Engineer: The site on this bacterial AbiV family abortive infection protein mixes aromatic and aliphatic side chains with charged ones. How does a three-helix, 68-residue minibinder cover the oily parts while satisfying the polar ones?

The target is: MSIRKIPNSFRYSEELFTEYSRTSLENAHDLIEEAELLLKQGKLARAYFIAIAAIEEIGKSFIAYDAQGRNLNDSAVTAKIRYSLENHSKKISSAFHASVISHSDIKNELMTFVDIMIALKNGREPSMYTDINYSTGEIQTPGRVVSPRAANDCVQLAKHCYYKNIEHQKTRPPTVRSQSEDHFYGMKDGKVNQLFNTEDFWWFHISRMEAGNQDVSESILEYQREYLSKGKRFKPEDAE

The starting binder is: MSLNFLLFLTVEQIFEYFEDMSDDLQDEMIKTLEKLVEMIENGADLKKIIKQVLKAQKILDEFYKENN

Predicted complex (target, then binder):
Amino acid sequence: MSIRKIPNSFRYSEELFTEYSRTSLENAHDLIEEAELLLKQGKLARAYFIAIAAIEEIGKSFIAYDAQGRNLNDSAVTAKIRYSLENHSKKISSAFHASVISHSDIKNELMTFVDIMIALKNGREPSMYTDINYSTGEIQTPGRVVSPRAANDCVQLAKHCYYKNIEHQKTRPPTVRSQSEDHFYGMKDGKVNQLFNTEDFWWFHISRMEAGNQDVSESILEYQREYLSKGKRFKPEDAE
Amino acid sequence: MSLNFLLFLTVEQIFEYFEDMSDDLQDEMIKTLEKLVEMIENGADLKKIIKQVLKAQKILDEFYKENN
């Protein structure tokens, strides 16, 4: 399997991302129409697979749309954009950002992620290919793996993501991202994991919200500057 | 809204690595996140919600140890 290489001379541009976000979202619309046709024809596993591909194209569209407001001269930012555009999971999760931004019920979005995780546990490939179940000795077929409910729910999910993203992109210009937002965006995943696994960071962010500061990226930067880099922990008495 | 956004970002980070987790870690993660959603739905206090999220983050740490 060949690994795609990006030439060292290549440079991202806002014009490129404008076109990429538009064409990716147009392709997602086509994939949804194809998935709906496959549902009508009883091709449930195929409809499911195509709906997942549509969700990925919607997420790719959002990544490209968001990139138009990012500092493209920051190598950590452009590295994250490149990684995200090529990462299956990042594209899927990015498809939900427009819903979260529009103040959707967080419980529904989190439960949707749980449902996708359950579906992915069986693997996206079983929806397309036959296989041997080595635990049972039985042949697995796509039709035995994908239920009618799972296929229909996934197509409806793709449509939901599509309409949220089309509305978002039509009614809002790309957000001009702050230095703190680009800092967080460009952070290595291991650093993000360390931070989110730190209980006093959660209470620090909550204390900042209570003081009127809602921006998670500013909380991250301030916590790194005032606590993490200094070997300190946030204490309740530090909050006002 | 911004606590909801931090919750979303945390689950998004977990989701990035979920497919690569072992079957046992995947089962444990699903159960942990299902409980988190239930707690949010039932109006559990913030301390309980944060502790449940940290349980999910520890499962991700187990994945990192297996792969590093």

Analyst: We can compare each variant with the baseline, the best design so far. Structures and outcomes alike are computed, not measured. Residues we number up to 68 are the binder's, and higher numbers are the target's.

Engineer: Gln57, in the binder's third helix, lies against the target's Phe196 and Asn197. What does Gln57His do?

Analyst: The predicted effect is neutral. Histidine keeps both neighbours and hydrogen-bonds to Asn193, while binder Lys51 loses its salt bridge to Glu199.

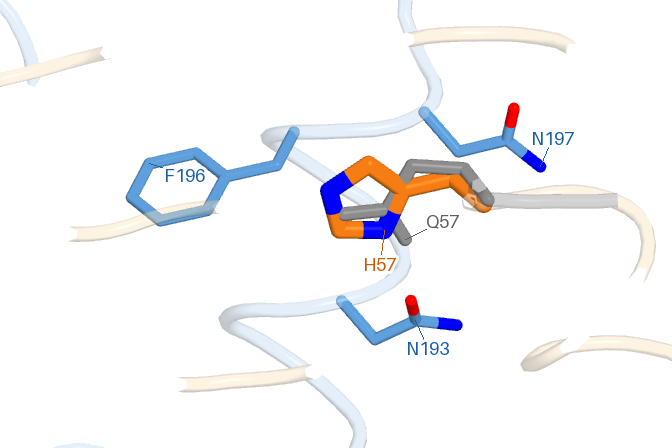
Gln57His beside Asn193, Phe196 and Asn197, with the old side chain gray, the new one orange and target residues blue. Each close-up shows one of several predicted models, with close polar atoms joined by dashes; only those that persist from model to model count as bonds in the text.

Engineer: And Glu12Asp/Leu33Gln/Ile50Leu? Glu12 hydrogen-bonds to Ser93 and His97, Leu33 touches Met117, and Ile50 meets Trp202 and Trp203.

Analyst: That is predicted to be severely damaging, and no reliable binding arrangement emerges. A shorter acid may miss its partners, and glutamine puts a polar group on an oily patch, but the replacements cannot be judged separately.

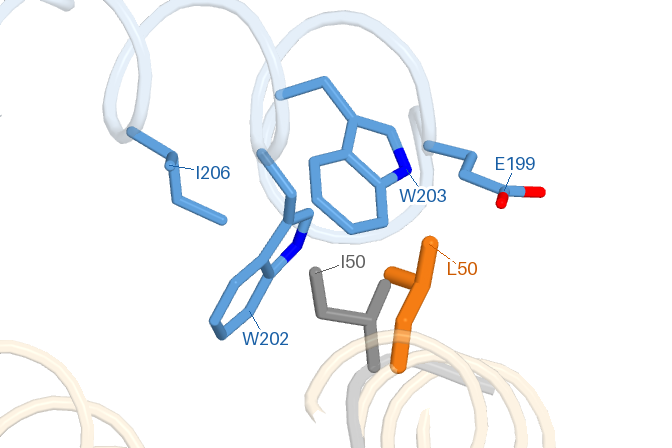
Ile50Leu, overlaid on the baseline's pose, with Glu199, Trp202, Trp203 and Ile206.

Engineer: Leu9 rests on Phe184 and Phe196, Phe18 on Met117 and Lys121, and Ile30 on Ile118. How about Leu9Met/Phe18Leu/Ile30Leu?

Analyst: It ranks far worse. Met9 retains only Phe184, while Leu18 shifts to Ile118, which Leu30 also touches. Binder Leu6, Phe8 and Val11 each lose an aromatic partner, so the first helix may be seated less well.

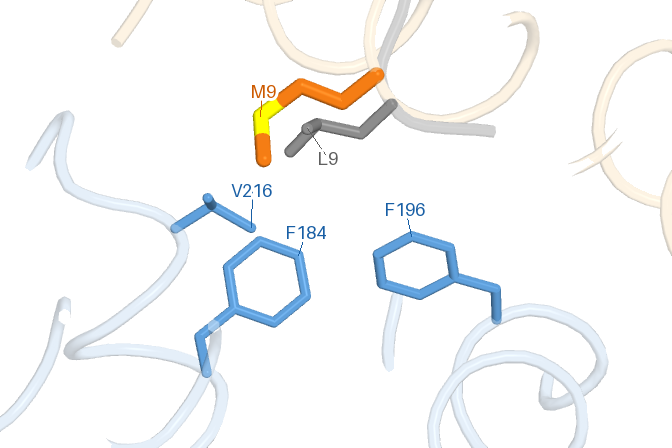
Leu9Met with Phe184, Phe196 and Val216.

Engineer: Glu16 hydrogen-bonds to Tyr83 and Ser89 and forms a salt bridge with Lys90, close to Asp189. What about Glu16Ser?

Analyst: It is predicted to be tolerated. Serine hydrogen-bonds to Lys90. Giving up the salt bridge may be offset by removing repulsion from Asp189.

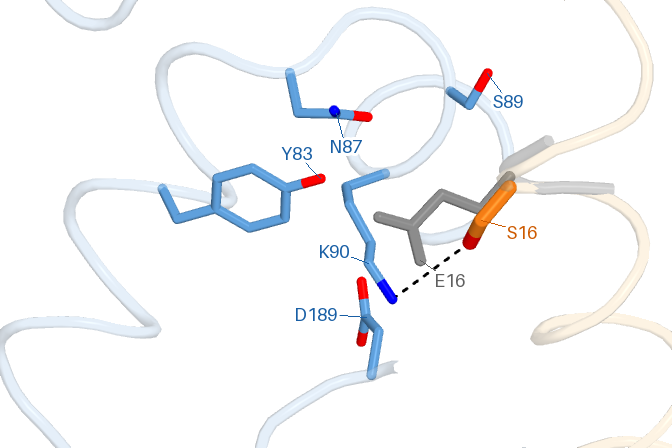
Glu16Ser among Tyr83, Asn87, Ser89, Lys90 and Asp189.

Engineer: Consider Phe5Met/Tyr17Leu/Gln57Glu. Phe5 touches Val100 and Val216, Tyr17 hydrogen-bonds to Asp189, and Gln57 still adjoins Phe196 and Asn197.

Analyst: The ranking hardly moves. Met5 keeps the valines, Leu17 only grazes Asp189, and Glu57 keeps its neighbours and hydrogen-bonds to Asn193. The tyrosine's hydrogen bond seems dispensable in this combination.

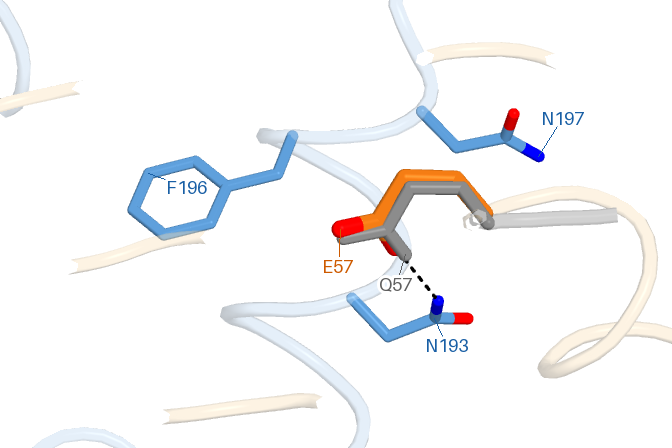
Gln57Glu with Asn193, Phe196 and Asn197.

Engineer: How does Leu9Asp/Thr10Asp/Phe15Tyr fare? Leu9 sits on Phe184 and Phe196, and Thr10 on Trp202. Phe15 reaches Ser89, Ile92, Ser93, Phe113, Ile116, Met117 and Leu120.

Analyst: The predicted effect is negligible. The aspartates keep the same aromatic neighbours, and Tyr15 holds Ser89, Ile92, Phe113 and Met117. Burying charge against rings is usually costly, and the contacts don't explain this tolerance.

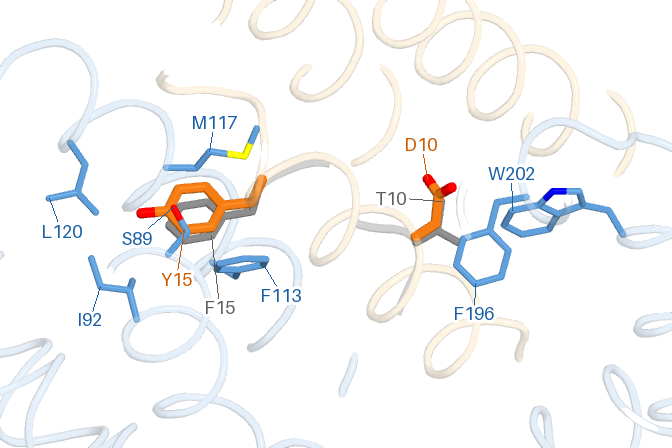
Phe15Tyr and Thr10Asp with Ser89, Ile92, Phe113, Met117, Leu120, Phe196 and Trp202.

Engineer: What of Met1His/Phe15Ser/Phe18Gln? Met1 has no lasting target contact, Phe15 fills the patch around Phe113, and Phe18 covers Met117 and Lys121.

Analyst: This is predicted to destabilize the complex greatly, leaving its geometry uncertain. Trading both rings for polar groups plausibly uncovers the oily surface around Met117, though no replacement is isolated.

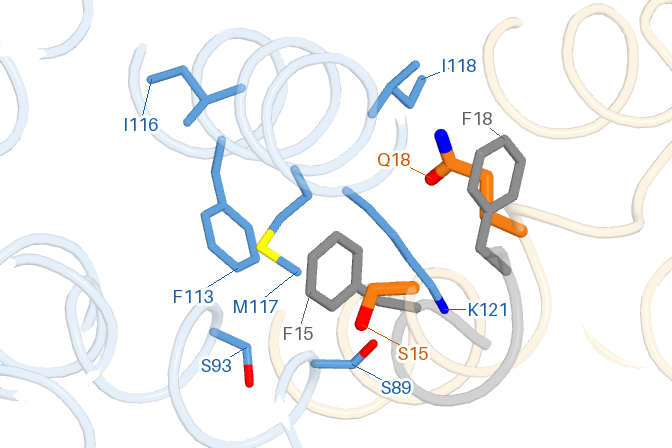
Phe15Ser and Phe18Gln with Ser89, Ser93, Phe113, Ile116, Met117, Ile118 and Lys121.

Engineer: In the second helix, Val37 touches Leu110 and Met111. What happens with Val37Ile?

Analyst: Expected affinity stays about level. The larger side chain also reaches Val114, so there appears to be room, but little reward for filling it.

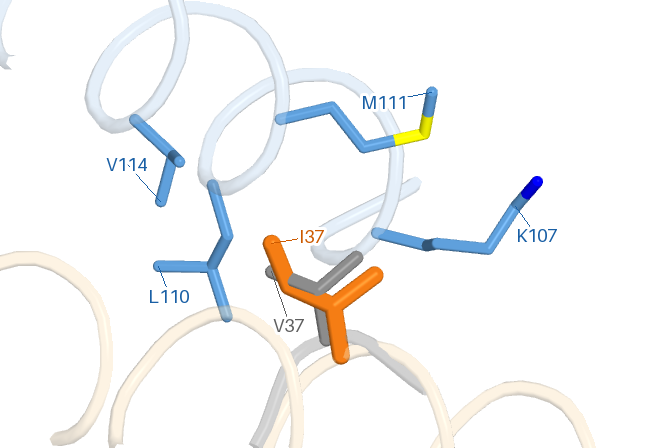
Val37Ile with Lys107, Leu110, Met111 and Val114.

Engineer: Lys51 forms a salt bridge with Glu199. And Lys51Gln?

Analyst: It ranks much the same. Glutamine hydrogen-bonds to Glu199, suggesting that a neutral donor serves about as well as a charge.

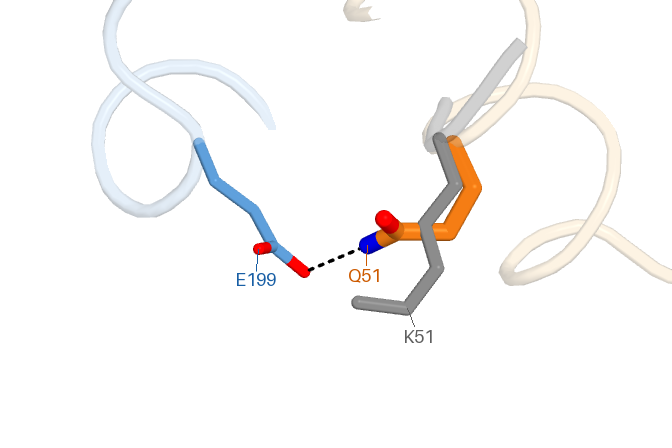
Lys51Gln beside Glu199.

Engineer: Take Phe8Trp/Asp23Glu/Leu46Gln. Phe8 contacts Phe96, His97, Val100 and Phe113, Asp23 pairs with Lys121, and Leu46 brushes Trp203 and Ile206.

Analyst: The combination is predicted to be tolerated. Trp8 trades Phe96 and His97 for Ile106, Glu23 preserves the salt bridge, and Gln46 skims Ile206. Keeping a ring and an acid in place probably limits the disturbance.

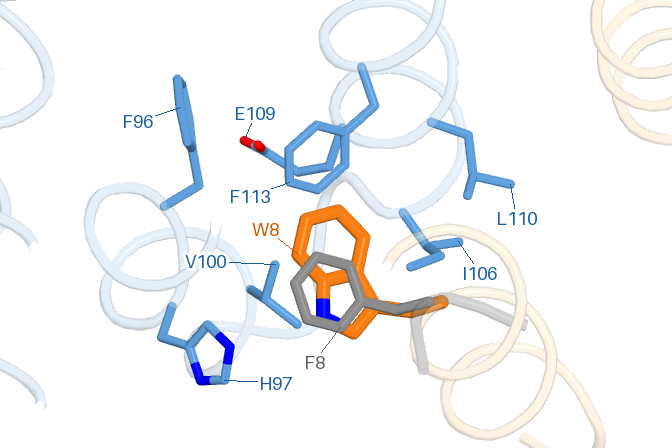
Phe8Trp among Phe96, His97, Val100, Ile106, Glu109, Leu110 and Phe113.

Engineer: And Phe15Leu/Phe18Leu/Glu34His? Both rings lie on Met117 and its surroundings, and Glu34 touches Val114.

Analyst: There is no clear predicted change. Leu15 contacts Phe113, Val114 and Met117, and Leu18 moves to Ile118. His34 touches Met111 and hydrogen-bonds to Asp115. Oily side chains may suffice here without being aromatic. Phe18Leu also appeared in the Leu9Met variant, so its effect seems to depend on the accompanying replacements.

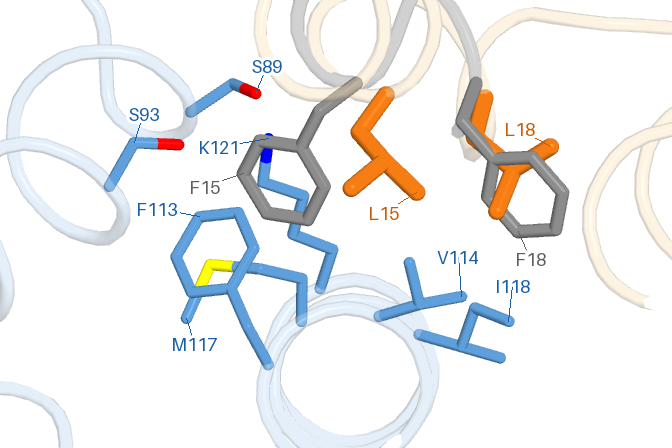
Phe15Leu and Phe18Leu with Ser89, Ser93, Phe113, Val114, Met117, Ile118 and Lys121.

Engineer: Leu54, in the third helix, lies against Asn197 and Glu199. What does Leu54Val do?

Analyst: It is predicted to stabilize the complex, and becomes the baseline. Valine keeps the same partners, while binder Thr10 gains Phe196 and Gln57 gains a backbone hydrogen bond to Asn193. A shorter side chain may let the helices settle differently at this polar rim, although some contacts go, including Glu16's salt bridge.

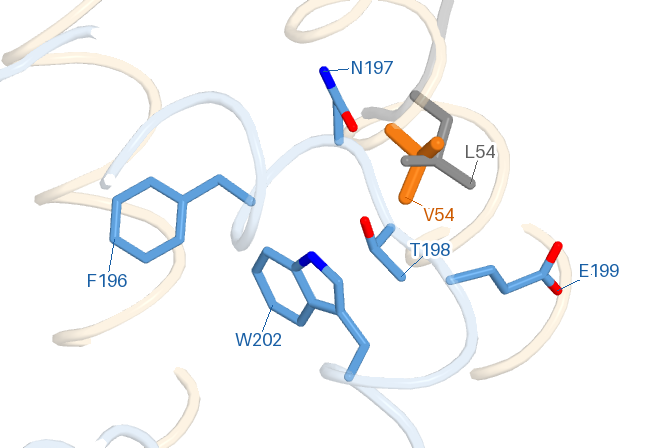
Leu54Val with Phe196, Asn197, Thr198, Glu199 and Trp202.

Engineer: On that baseline, what about Leu7Lys/Leu9Tyr/Gln57His? Leu7 touches Trp202, Leu9 touches Phe184 and Phe196, and Gln57 hydrogen-bonds to Asn193.

Analyst: The predicted effect is negative. Lys7 leaves Trp202, Tyr9 exchanges Phe196 for Val216, and His57 keeps glutamine's contacts. Binder Phe5 moves onto Trp202 as Leu3 comes off it, suggesting a displaced first helix. Gln57His alone was neutral earlier, so suspicion falls on the other replacements.

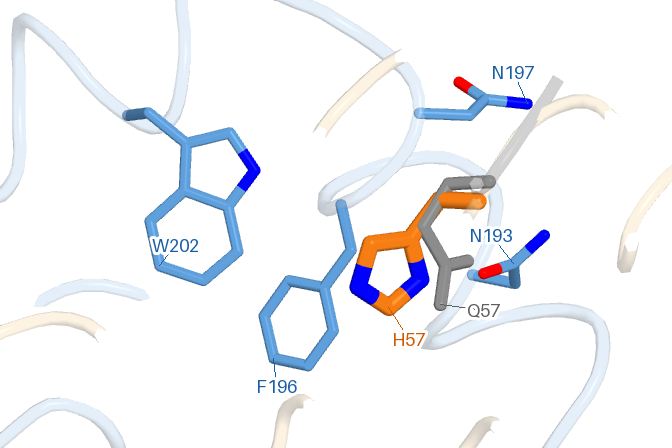
Gln57His with Asn193, Phe196, Asn197 and Trp202.

Engineer: How about Leu3Phe/Thr10Ser/Gln13Leu? Leu3 meets Trp202 and Met209, and Thr10 meets Phe196 and Trp202. Gln13 touches Val192 and Asn193 and hydrogen-bonds to Asp189's backbone.

Analyst: This is expected to enhance affinity, and the baseline takes up all three. Phe3 adds Ile206, Ser10 keeps both rings, and Leu13 lies against Asp189, Val192 and Asn193. Binder Ser2 gains hydrogen bonds to His205 and Gln214's backbone. Better nonpolar coverage may be responsible, but the credit belongs to the set.

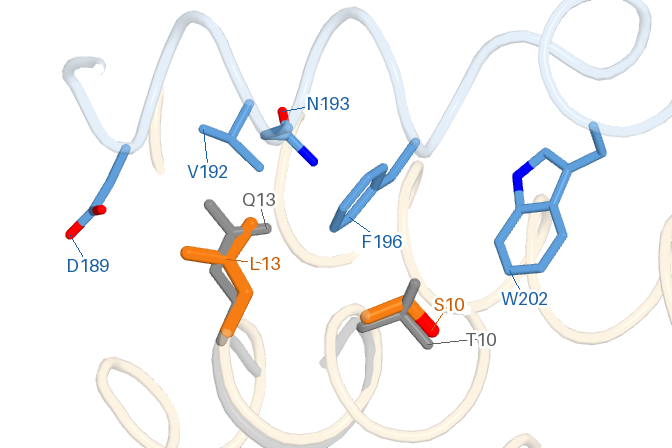
Gln13Leu and Thr10Ser with Asp189, Val192, Asn193, Phe196 and Trp202.

Engineer: And Glu16Ser/Val37Ile/Lys58Ser? Glu16 now hydrogen-bonds to Tyr83 near Asp189, Val37 touches Leu110 and Met111, and Lys58 grazes Asn197.

Analyst: It ranks about level, so the baseline stands. Ser16 hydrogen-bonds to Lys90, Ile37 adds Val114, and Ser58 makes a backbone hydrogen bond to Asn197. Binder Glu12 loses a salt bridge to Lys90, which may offset those gains.

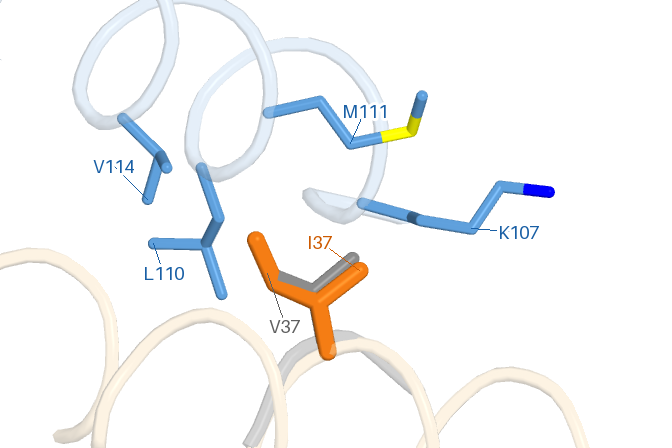
Val37Ile beside Lys107, Leu110, Met111 and Val114.

Engineer: Which design comes out best overall?

Analyst: The one carrying Leu3Phe/Thr10Ser/Gln13Leu/Leu54Val, which ranks better than the start and has a confidently predicted interface.

Its sequence is: MSFNFLLFLSVELIFEYFEDMSDDLQDEMIKTLEKLVEMIENGADLKKIIKQVVKAQKILDEFYKENN

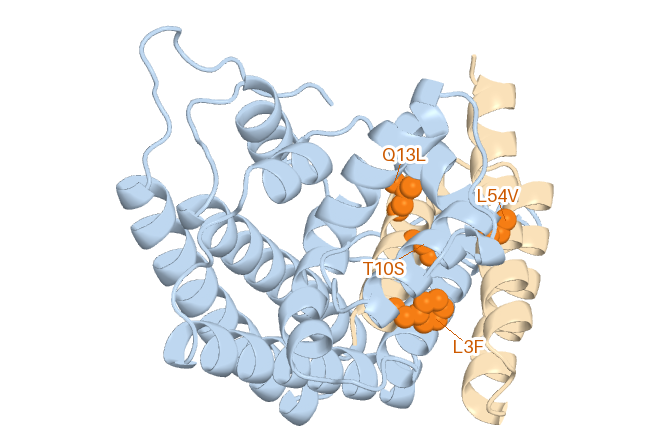
The final complex, with the target pale blue, the binder pale orange and side chains that differ from the start as orange spheres.

Engineer: What does this target want from a binder?

Analyst: The predictions favor a largely hydrophobic first helix spanning two patches. Binder Phe3, Leu6, Leu7 and Leu9, helped by Ile50, cover the target's Phe184, Phe196 and Trp202. Binder Phe8, Val11, Phe15 and Phe18 cover the region around Phe113 and Met117, where other sizeable, mostly nonpolar side chains can serve at 8, 15 and 18. Several of these positions were never varied, so their roles rest on modelled contacts.

Valine is favored over leucine at 54, as is the combination of Phe3, Ser10 and Leu13. At the polar edges, Glu12 pairs with Ser93 and His97 and acids face Lys121, while 16, 51 and 57 accept other polar side chains.

The predictions argue against making 15 and 18 polar together, and against combinations that unseat the first helix. They also disfavor changing 12, 33 and 50 together as tried here. Those warnings come from grouped replacements, so they single out no one residue.